# Mutating an antibody against a Chloroflexota nucleotidyltransferase domain

Our target is a nucleotidyltransferase domain-containing protein from Chloroflexota, possibly just one domain of it: MMAQAVVSSTPQKDLQQAVQILKDAGCSAVYLFGSQAKGNAHDQSDIDLAIQGCPEGRFFHLVGQLYMELDTRIDLVDLDNQGDPFVRRLIASGELVPIV

Our starting binder is an antibody Fv: VH: QVQLVQSGGEVKKPGASVKVSCKASGYNLAHYPTSWVRQAPGQGLEWMGWIIANWGSIKYAQKVQGRVSMTIDTHTSTANMELRSLRSDDTAVYYCAKVDHGLDFDDDDVAEDVWGQGTTVTVSS VL: DVVMTQSPLSLPVTLGQPASISCRSSQSLRPRYGFLFFSWFQQRPGQSPRRLIYKVSNRASGVPDRFSGSGSGTDFTLKISRVEAEDVGVYYCMQLGQGSFTFGGGTKVEIK

Here is the predicted structure of the unmutated complex.
């Protein structure tokens, strides 16, 4: 009997796939932050990712692709949007953990 | 214009397979998800899965996982759905639909929603 | 898995009168970047479905302004301000979550 694991993915597999999608799209850097970066992740925890160097006009398309392809909920932040006070605070926090 | 035209209706016996095709015109099929949705007689809509060639990605609804295959032929601009090991409760109208997975969260433009005309599949002994 | 429950299942209306259709999700639907992928579809008799409303409250192209959508969390509503004969059909809510579409069971709108 085949196990259901073939049709579902773990947060770790989803994280690996998300990073690959982001790299393939041309993002030059990917960071983890939030509960996954702090080691506080729960089964239902979102994965929080931040990116740099995303090709112009691609951010929301990447959000849609991650949302559609993965079982785990991915929150994506564009660090190049430094007009956003949240982005500035995140950069200053020291919370970002490089993955790529 | 953007259009999806499906193959004709079919009558099948239990245990057989059916392949429904969906020919796209007016857009590049490989760039957008193609969803398959079915509707049993007198029933509501049931999502079966989607496929997008450019992502190399397919997702099947759990209820049909293991019995369904979806493919894209970019040369003929055709999406195909095959459902195997047919049962009487697979009797339905099967639709293909264009779904825009590239929806921008900021974008006020409406993603065009295009549906095929439906293909009736009847499974009877 | 998210289950979408519509009410009423059947909605007889008088022409020119308002109609309201409810859709409740089994889980609170959380917005991403201020948006929620929640849609309403219409299926007229003998026709394929078509999208009326996307992102909870936005009308699709060519949809009359008598249709409006609202809601958040678990409770969503489609309203028709004045029902016309062409509005007969079955209405479905749908959400997109974790790459899967989930439809409600449908609400049949018919003229009394």
């Amino acid at each position: 009997m085949m196990a259901q694991a073939v049709v579902s993915s773990t947060p770790q597999k989803d994280l690996q796939q998300a990073v690959q999608i982001l790299k393939d799209a041309g993002c030059s850097a990917v960071y983890l932050f939030g509960s996954q970066a702090k080691g506080n992740a729960h089964d239902q925890s979102d994965i929080d990712l931040a990116i740099q160097g995303c090709p112009e006009g691609r951010f929301f398309h990447l959000v849609g692709q991650l949302y559609m392809e993965l079982d785990t909920r991915i929150d994506l932040v564009d660090l190049d949007n430094q007009g956003d006070p949240f982005v500035r605070r995140l950069i200053a926090s020291g919370e970002l953990v490089p993955i790529v | 214009q953007v259009q999806l035209v499906q193959s004709g209706g079919e009558v099948k016996k239990p245990g057989a397979s059916v392949k429904v095709s969906c020919k796209a015109s007016g857009y590049n099929l490989a760039h957008y998800p193609t969803s398959w949705v079915r509707q049993a007689p007198g029933q509501g809509l049931e999502w079966m899965g989607w496929i997008i060639a450019n992502w190399g990605s397919i997702k099947y609804a759990q209820k049909v996982q293991g019995r369904v295959s979806m493919t894209i032929d970019t040369h003929t601009s055709t999406a195909n759905m095959e459902l195997r090991s047919l049962r009487s409760d697979d009797t339905a109208v099967y639709y293909c639909a264009k779904v825009d997975h590239g929806l921008d969260f900021d974008d006020d433009d409406v993603a065009e929603d295009v549906w095929g005309q439906g293909t009736t599949v009847t499974v009877s002994s | 898995d998210v289950v979408m429950t519509q009410s009423p299942l059947s909605l007889p209306v008088t022409l020119g009168q308002p109609a309201s259709i409810s859709c409740r999700s089994s889980q609170s639907l959380r917005p991403r970047y201020g948006f929620l992928f929640f849609s309403w579809f219409q299926q007229r008799p003998g026709q394929s479905p078509r999208r009326l409303i996307y992102k909870v409250s936005n009308r699709a192209s060519g949809v009359p302004d008598r249709f409006s959508g609202s809601g958040s969390g678990t409770d969503f509503t489609l309203k028709i301000s004045r029902v016309e004969a062409e509005d007969v059909g079955v209405y479905y809510c749908m959400q997109l979550g974790q790459g899967s579409f989930t439809f409600g069971g449908g609400t049949k709108v018919e003229i009394k």

The site spans helical residues within 59–69 and at 86–87, strand residues 48 and 74–78, and surrounding loops. H: and L: mark the binder's heavy and light chains, each numbered sequentially; residues without a prefix are the target's. Every structure and outcome here comes from prediction, not experiment. We begin without a convincing model of the complex.

## 1. H:D104E

This CDR-H3 mutation is expected to make little difference. Glutamate keeps the charge, reaches farther and only grazes F60 and H61. The starting design remains the current lead.

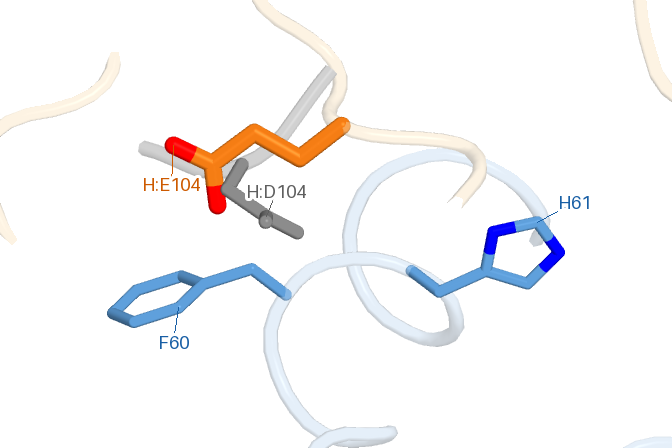
H:D104E near F60 and H61, with the old side chain gray, the new one orange and target residues blue. Throughout, dashed lines are the polar contacts of just the one model drawn; the discussion ignores those that don't recur across predictions.

## 2. H:N54E/L:P31N

Changing CDR-H2 and CDR-L1 together is predicted to tighten binding, and both mutations go forward. H:E54 makes no lasting contact, and L:N31 just brushes Y67. Removing proline may free the loop, but we cannot credit either change alone.

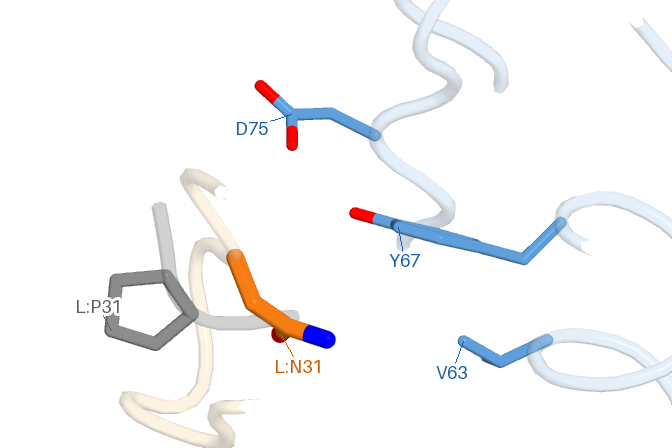
L:P31N with V63, Y67 and D75.

## 3. H:L103F

Phenylalanine here in CDR-H3 is predicted to be harmless, but no improvement. The ring rests against M68, whereas leucine had no stable partner. An extra contact need not pay, and we keep leucine.

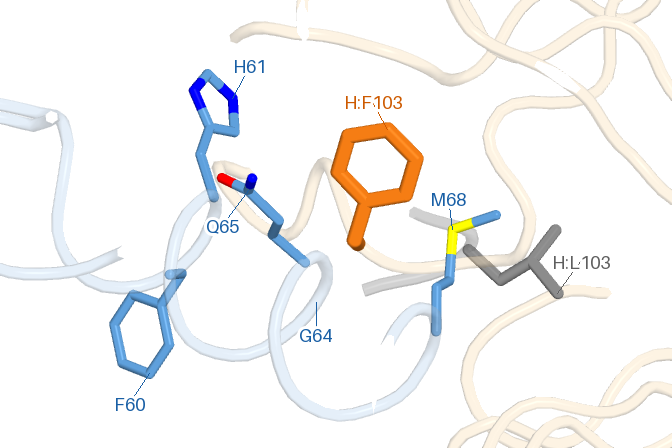
H:L103F with H61, G64, Q65 and M68.

## 4. H:S57T/H:F105L

This candidate, altered in CDR-H2 and CDR-H3, is predicted to bind far worse. In the current lead, H:S57 hydrogen-bonds to E69 and H:F105 skims F60 and H61. Now the binder cannot be placed reliably. Either threonine's extra methyl or the missing ring could be responsible.

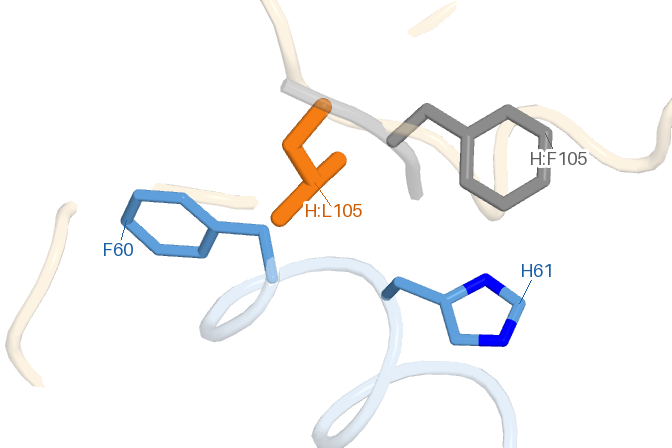
H:F105L beside F60 and H61.

## 5. L:R32M

Methionine at this CDR-L1 position is expected to hurt. The arginine lies against D75, V77 and F86 and forms a salt bridge with D75. Methionine offers a long side chain without the charge, and the pose becomes uncertain, suggesting that length is not enough.

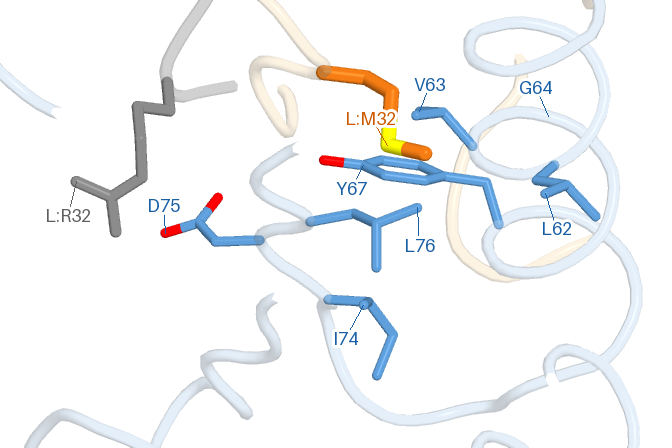
L:R32M with Y67, I74, D75 and L76.

## 6. L:N31R

One residue earlier, arginine is predicted to bind more tightly, and this candidate becomes the current lead. Where asparagine hardly reached Y67, arginine hydrogen-bonds to it, packs against Y67 and R73, and pairs with D75, a salt bridge that L:R32 loses. L:Y33 also gains packing with V77, and L:Q98 with R73. Together, these gains apparently outweigh having like charges close together at R73.

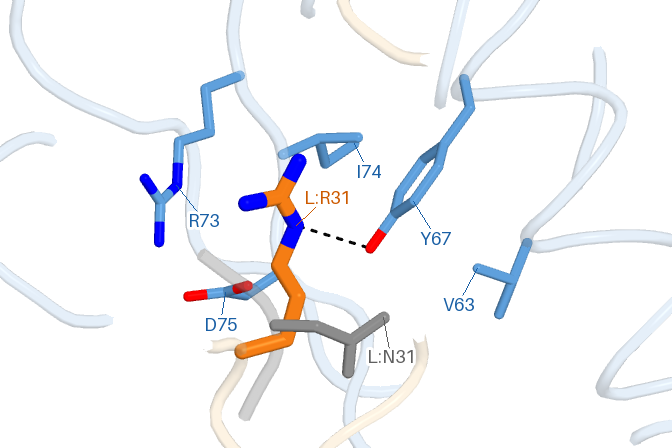
L:N31R among Y67, R73 and D75.

## 7. H:H101Y/L:F35N

For this CDR-H3 and CDR-L1 pair, predicted binding is much weaker, and no dependable pose remains. H:H101 only grazes M68, but L:F35 covers F60 and V63. Putting a small polar residue on that hydrophobic patch is a plausible cause, though the tyrosine may contribute.

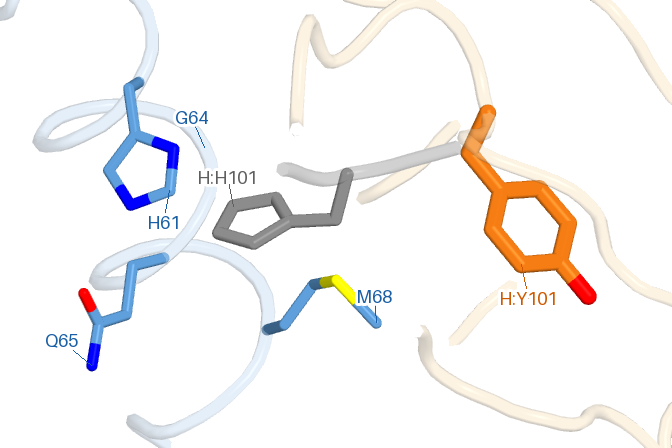
H:H101Y with H61, Q65 and M68.

## 8. H:G102N/L:R31W

These mutations, again in CDR-H3 and CDR-L1, are predicted to be harmful. Neither residue at H:102 holds a contact. Tryptophan packs against V63, Y67 and R73, but gives up arginine's hydrogen bond and salt bridge. Those losses may matter, although we cannot separate them from the loss of glycine.

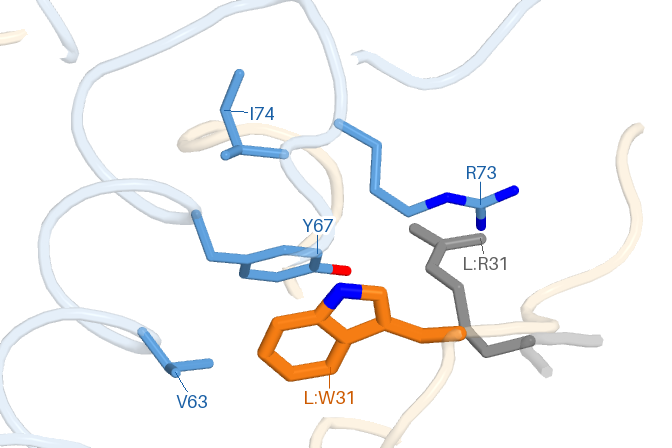
L:R31W against V63, Y67 and R73.

## 9. L:F37Y

Add a single hydroxyl in CDR-L1, and the candidate is inferior by the score. Phenylalanine sits against G64 and Y67; tyrosine keeps only Y67, while L:R31 and L:Q98 lose their packing with R73. Perhaps the close fit over the helix leaves no room for a polar tip.

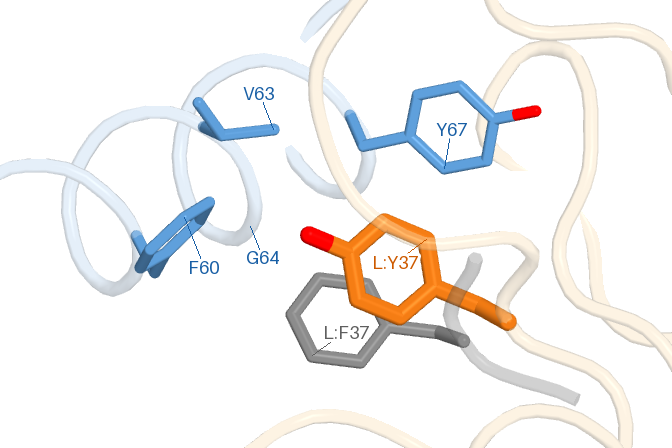
L:F37Y near G64 and Y67.

## 10. H:G102T

Threonine in CDR-H3 is predicted to weaken binding. It lightly touches H61, G64 and Q65, which glycine did not. Despite some new packing elsewhere, L:S28 and L:R30 lose their backbone hydrogen bonds to R73, and L:R31 its bond to Y67. Both candidates replacing this glycine fare worse, so its small size or flexibility may help the binder settle.

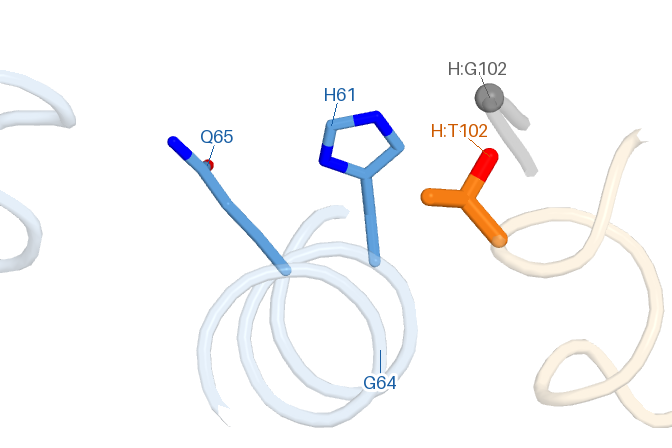
H:G102T facing H61, G64 and Q65.

## 11. L:S28G/L:G99L

Here, with CDR-L1 and CDR-L3 changed, we expect far weaker binding. In the current lead, L:S28 makes a backbone hydrogen bond to R73, and the backbone of L:G99 bonds to those of Y67 and L70. The candidate has no trustworthy pose. Leucine could obstruct that close approach, or the new glycine could loosen CDR-L1.

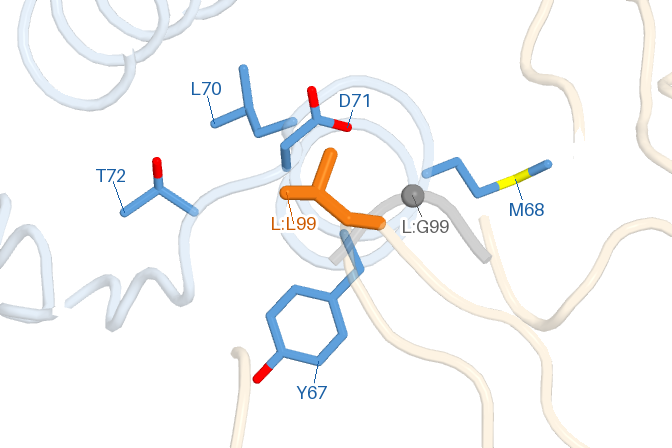
L:G99L with Y67, L70 and D71.

## 12. L:R30E

Reversing this CDR-L1 charge is expected to help, and we have a new current lead. The backbone hydrogen bond to R73 survives. Farther along, L:R32 gains a salt bridge with D48, while L:Y33 gains a hydrogen bond to N81 and packing with V87. Glutamate may ease repulsion near R73 and within a run of three binder arginines, letting the loop seat better.

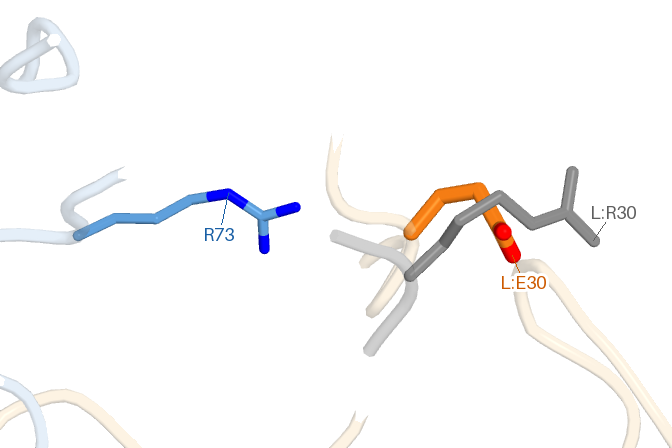
L:R30E beside R73.

## 13. L:R32N

With asparagine in this CDR-L1 position, the candidate is predicted to bind worse. Arginine's salt bridges to D48 and D75 give way to hydrogen bonds with D75 and Y67, and the pose shifts. L:R31 picks up D46 and D75 but loses its bond to Y67, and both L:S28 and L:E30 let go of R73. As with methionine, a neutral side chain seems a poor substitute near these aspartates.

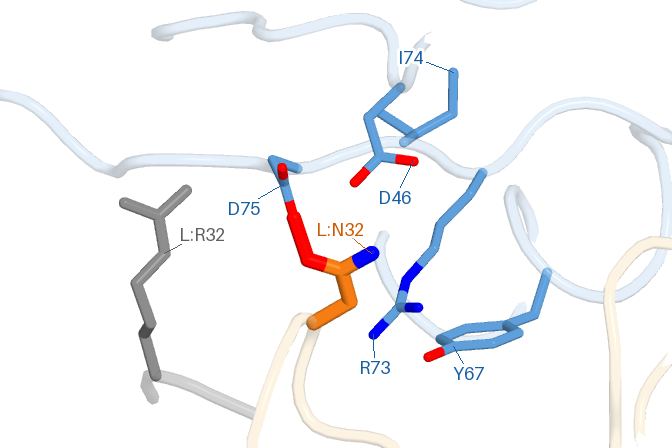
L:R32N with D46, Y67, R73 and D75.

## 14. L:E30R/L:Y33R

Two arginines in CDR-L1 are expected to hurt. L:R30 keeps the backbone bond to R73. Tyrosine at L:33 nestles among F59, L76, V77, F86 and V87 and hydrogen-bonds to N81; arginine retains only V77 and F86, adding a salt bridge with D84. That looks like a poor trade, but this candidate also undoes the helpful L:R30E, so the tyrosine's share is unclear.

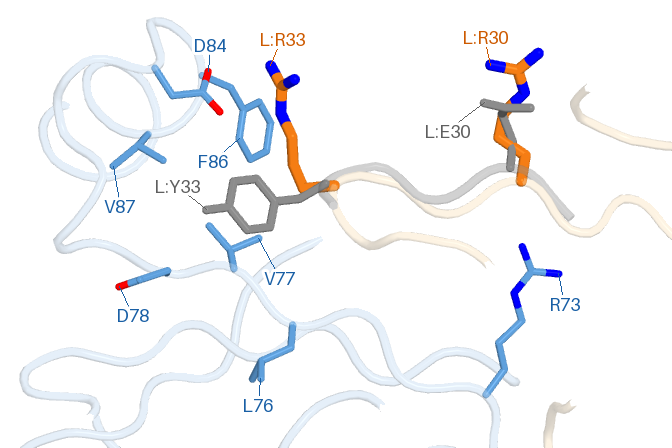
L:E30R/L:Y33R with R73, V77, D84 and F86.

## 15. L:S100R

This CDR-L3 mutation is predicted to bind better and joins the current lead. Neither serine nor arginine holds a contact with the target, so the contacts leave the gain unexplained.

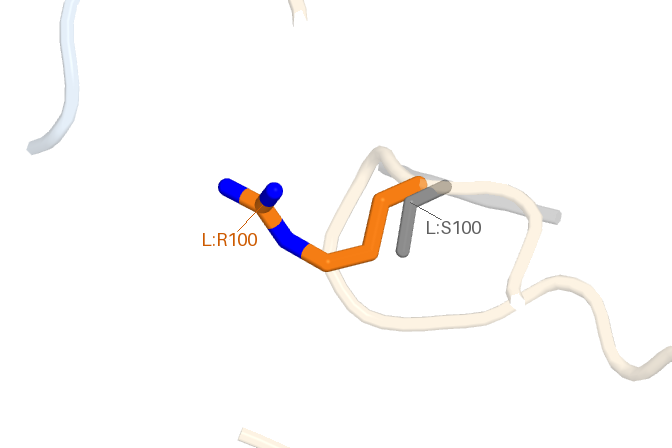
L:S100R, with no target residue near enough to draw.

## 16. H:I58F

By the score, phenylalanine in CDR-H2 is about level, so isoleucine stays. Isoleucine packs against A3, Q4 and A5, with backbone hydrogen bonds to Q4 and V6. Phenylalanine keeps none of this, while packing on E69 passes from H:W50 to H:K59. The grip on the target's N-terminal tail seems dispensable.

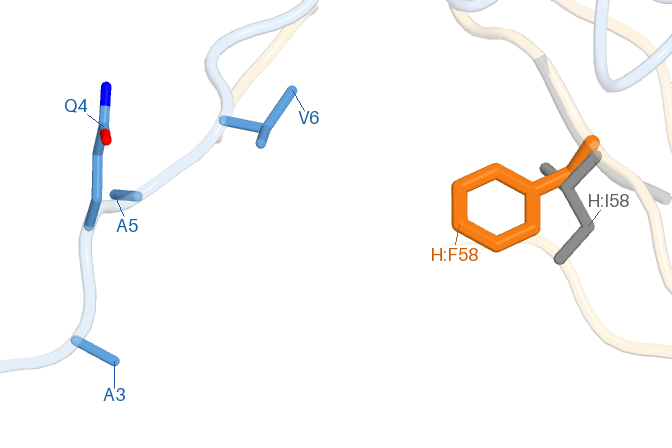
H:I58F alongside A3, Q4, A5 and V6.

## What the predictions favor

The best design is candidate 15, carrying H:N54E, L:R30E, L:P31R and L:S100R: VH: QVQLVQSGGEVKKPGASVKVSCKASGYNLAHYPTSWVRQAPGQGLEWMGWIIAEWGSIKYAQKVQGRVSMTIDTHTSTANMELRSLRSDDTAVYYCAKVDHGLDFDDDDVAEDVWGQGTTVTVSS VL: DVVMTQSPLSLPVTLGQPASISCRSSQSLERRYGFLFFSWFQQRPGQSPRRLIYKVSNRASGVPDRFSGSGSGTDFTLKISRVEAEDVGVYYCMQLGQGRFTFGGGTKVEIK

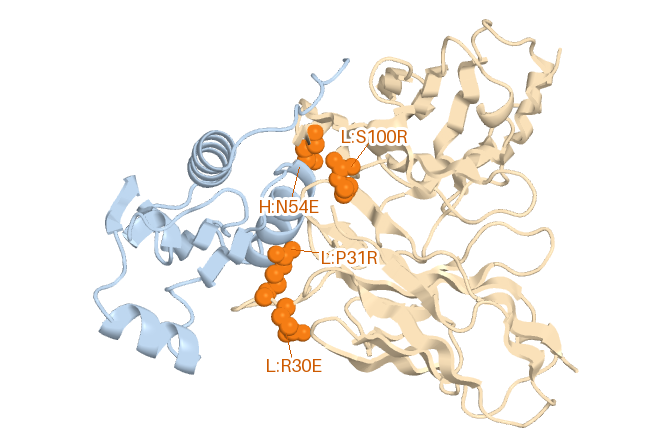
The final complex, with the target pale blue, the binder pale orange and side chains changed from the start as orange spheres.

It is predicted to bind far better than the start, though its modelled interface is only moderately confident.

CDR-L1 carries much of that interface. The predictions favor glutamate over arginine at L:30 near R73, arginine at L:31 to bond with Y67, and arginine at L:32 for D48 and D75. Aromatic rings then cover hydrophobic ground: L:Y33 at F59, V77, F86 and V87, L:F35 at F60, and L:F37 at V63, G64 and Y67. Only the last is tested alone, and phenylalanine is preferred to tyrosine.

CDR-L3 supplies backbone hydrogen bonds through L:Q98 and L:G99, with arginine favored next door for unclear reasons. H:W50, H:W55, L:L96 and L:F101 surround M68, while H:S57 and H:K59 meet the acidic E69 and D71.

The predictions argue against neutralizing L:32, enlarging H:G102 or adding a hydroxyl at L:37. More tentatively, since the evidence comes from paired mutations, they favor leaving L:Y33, L:F35 and L:G99 alone.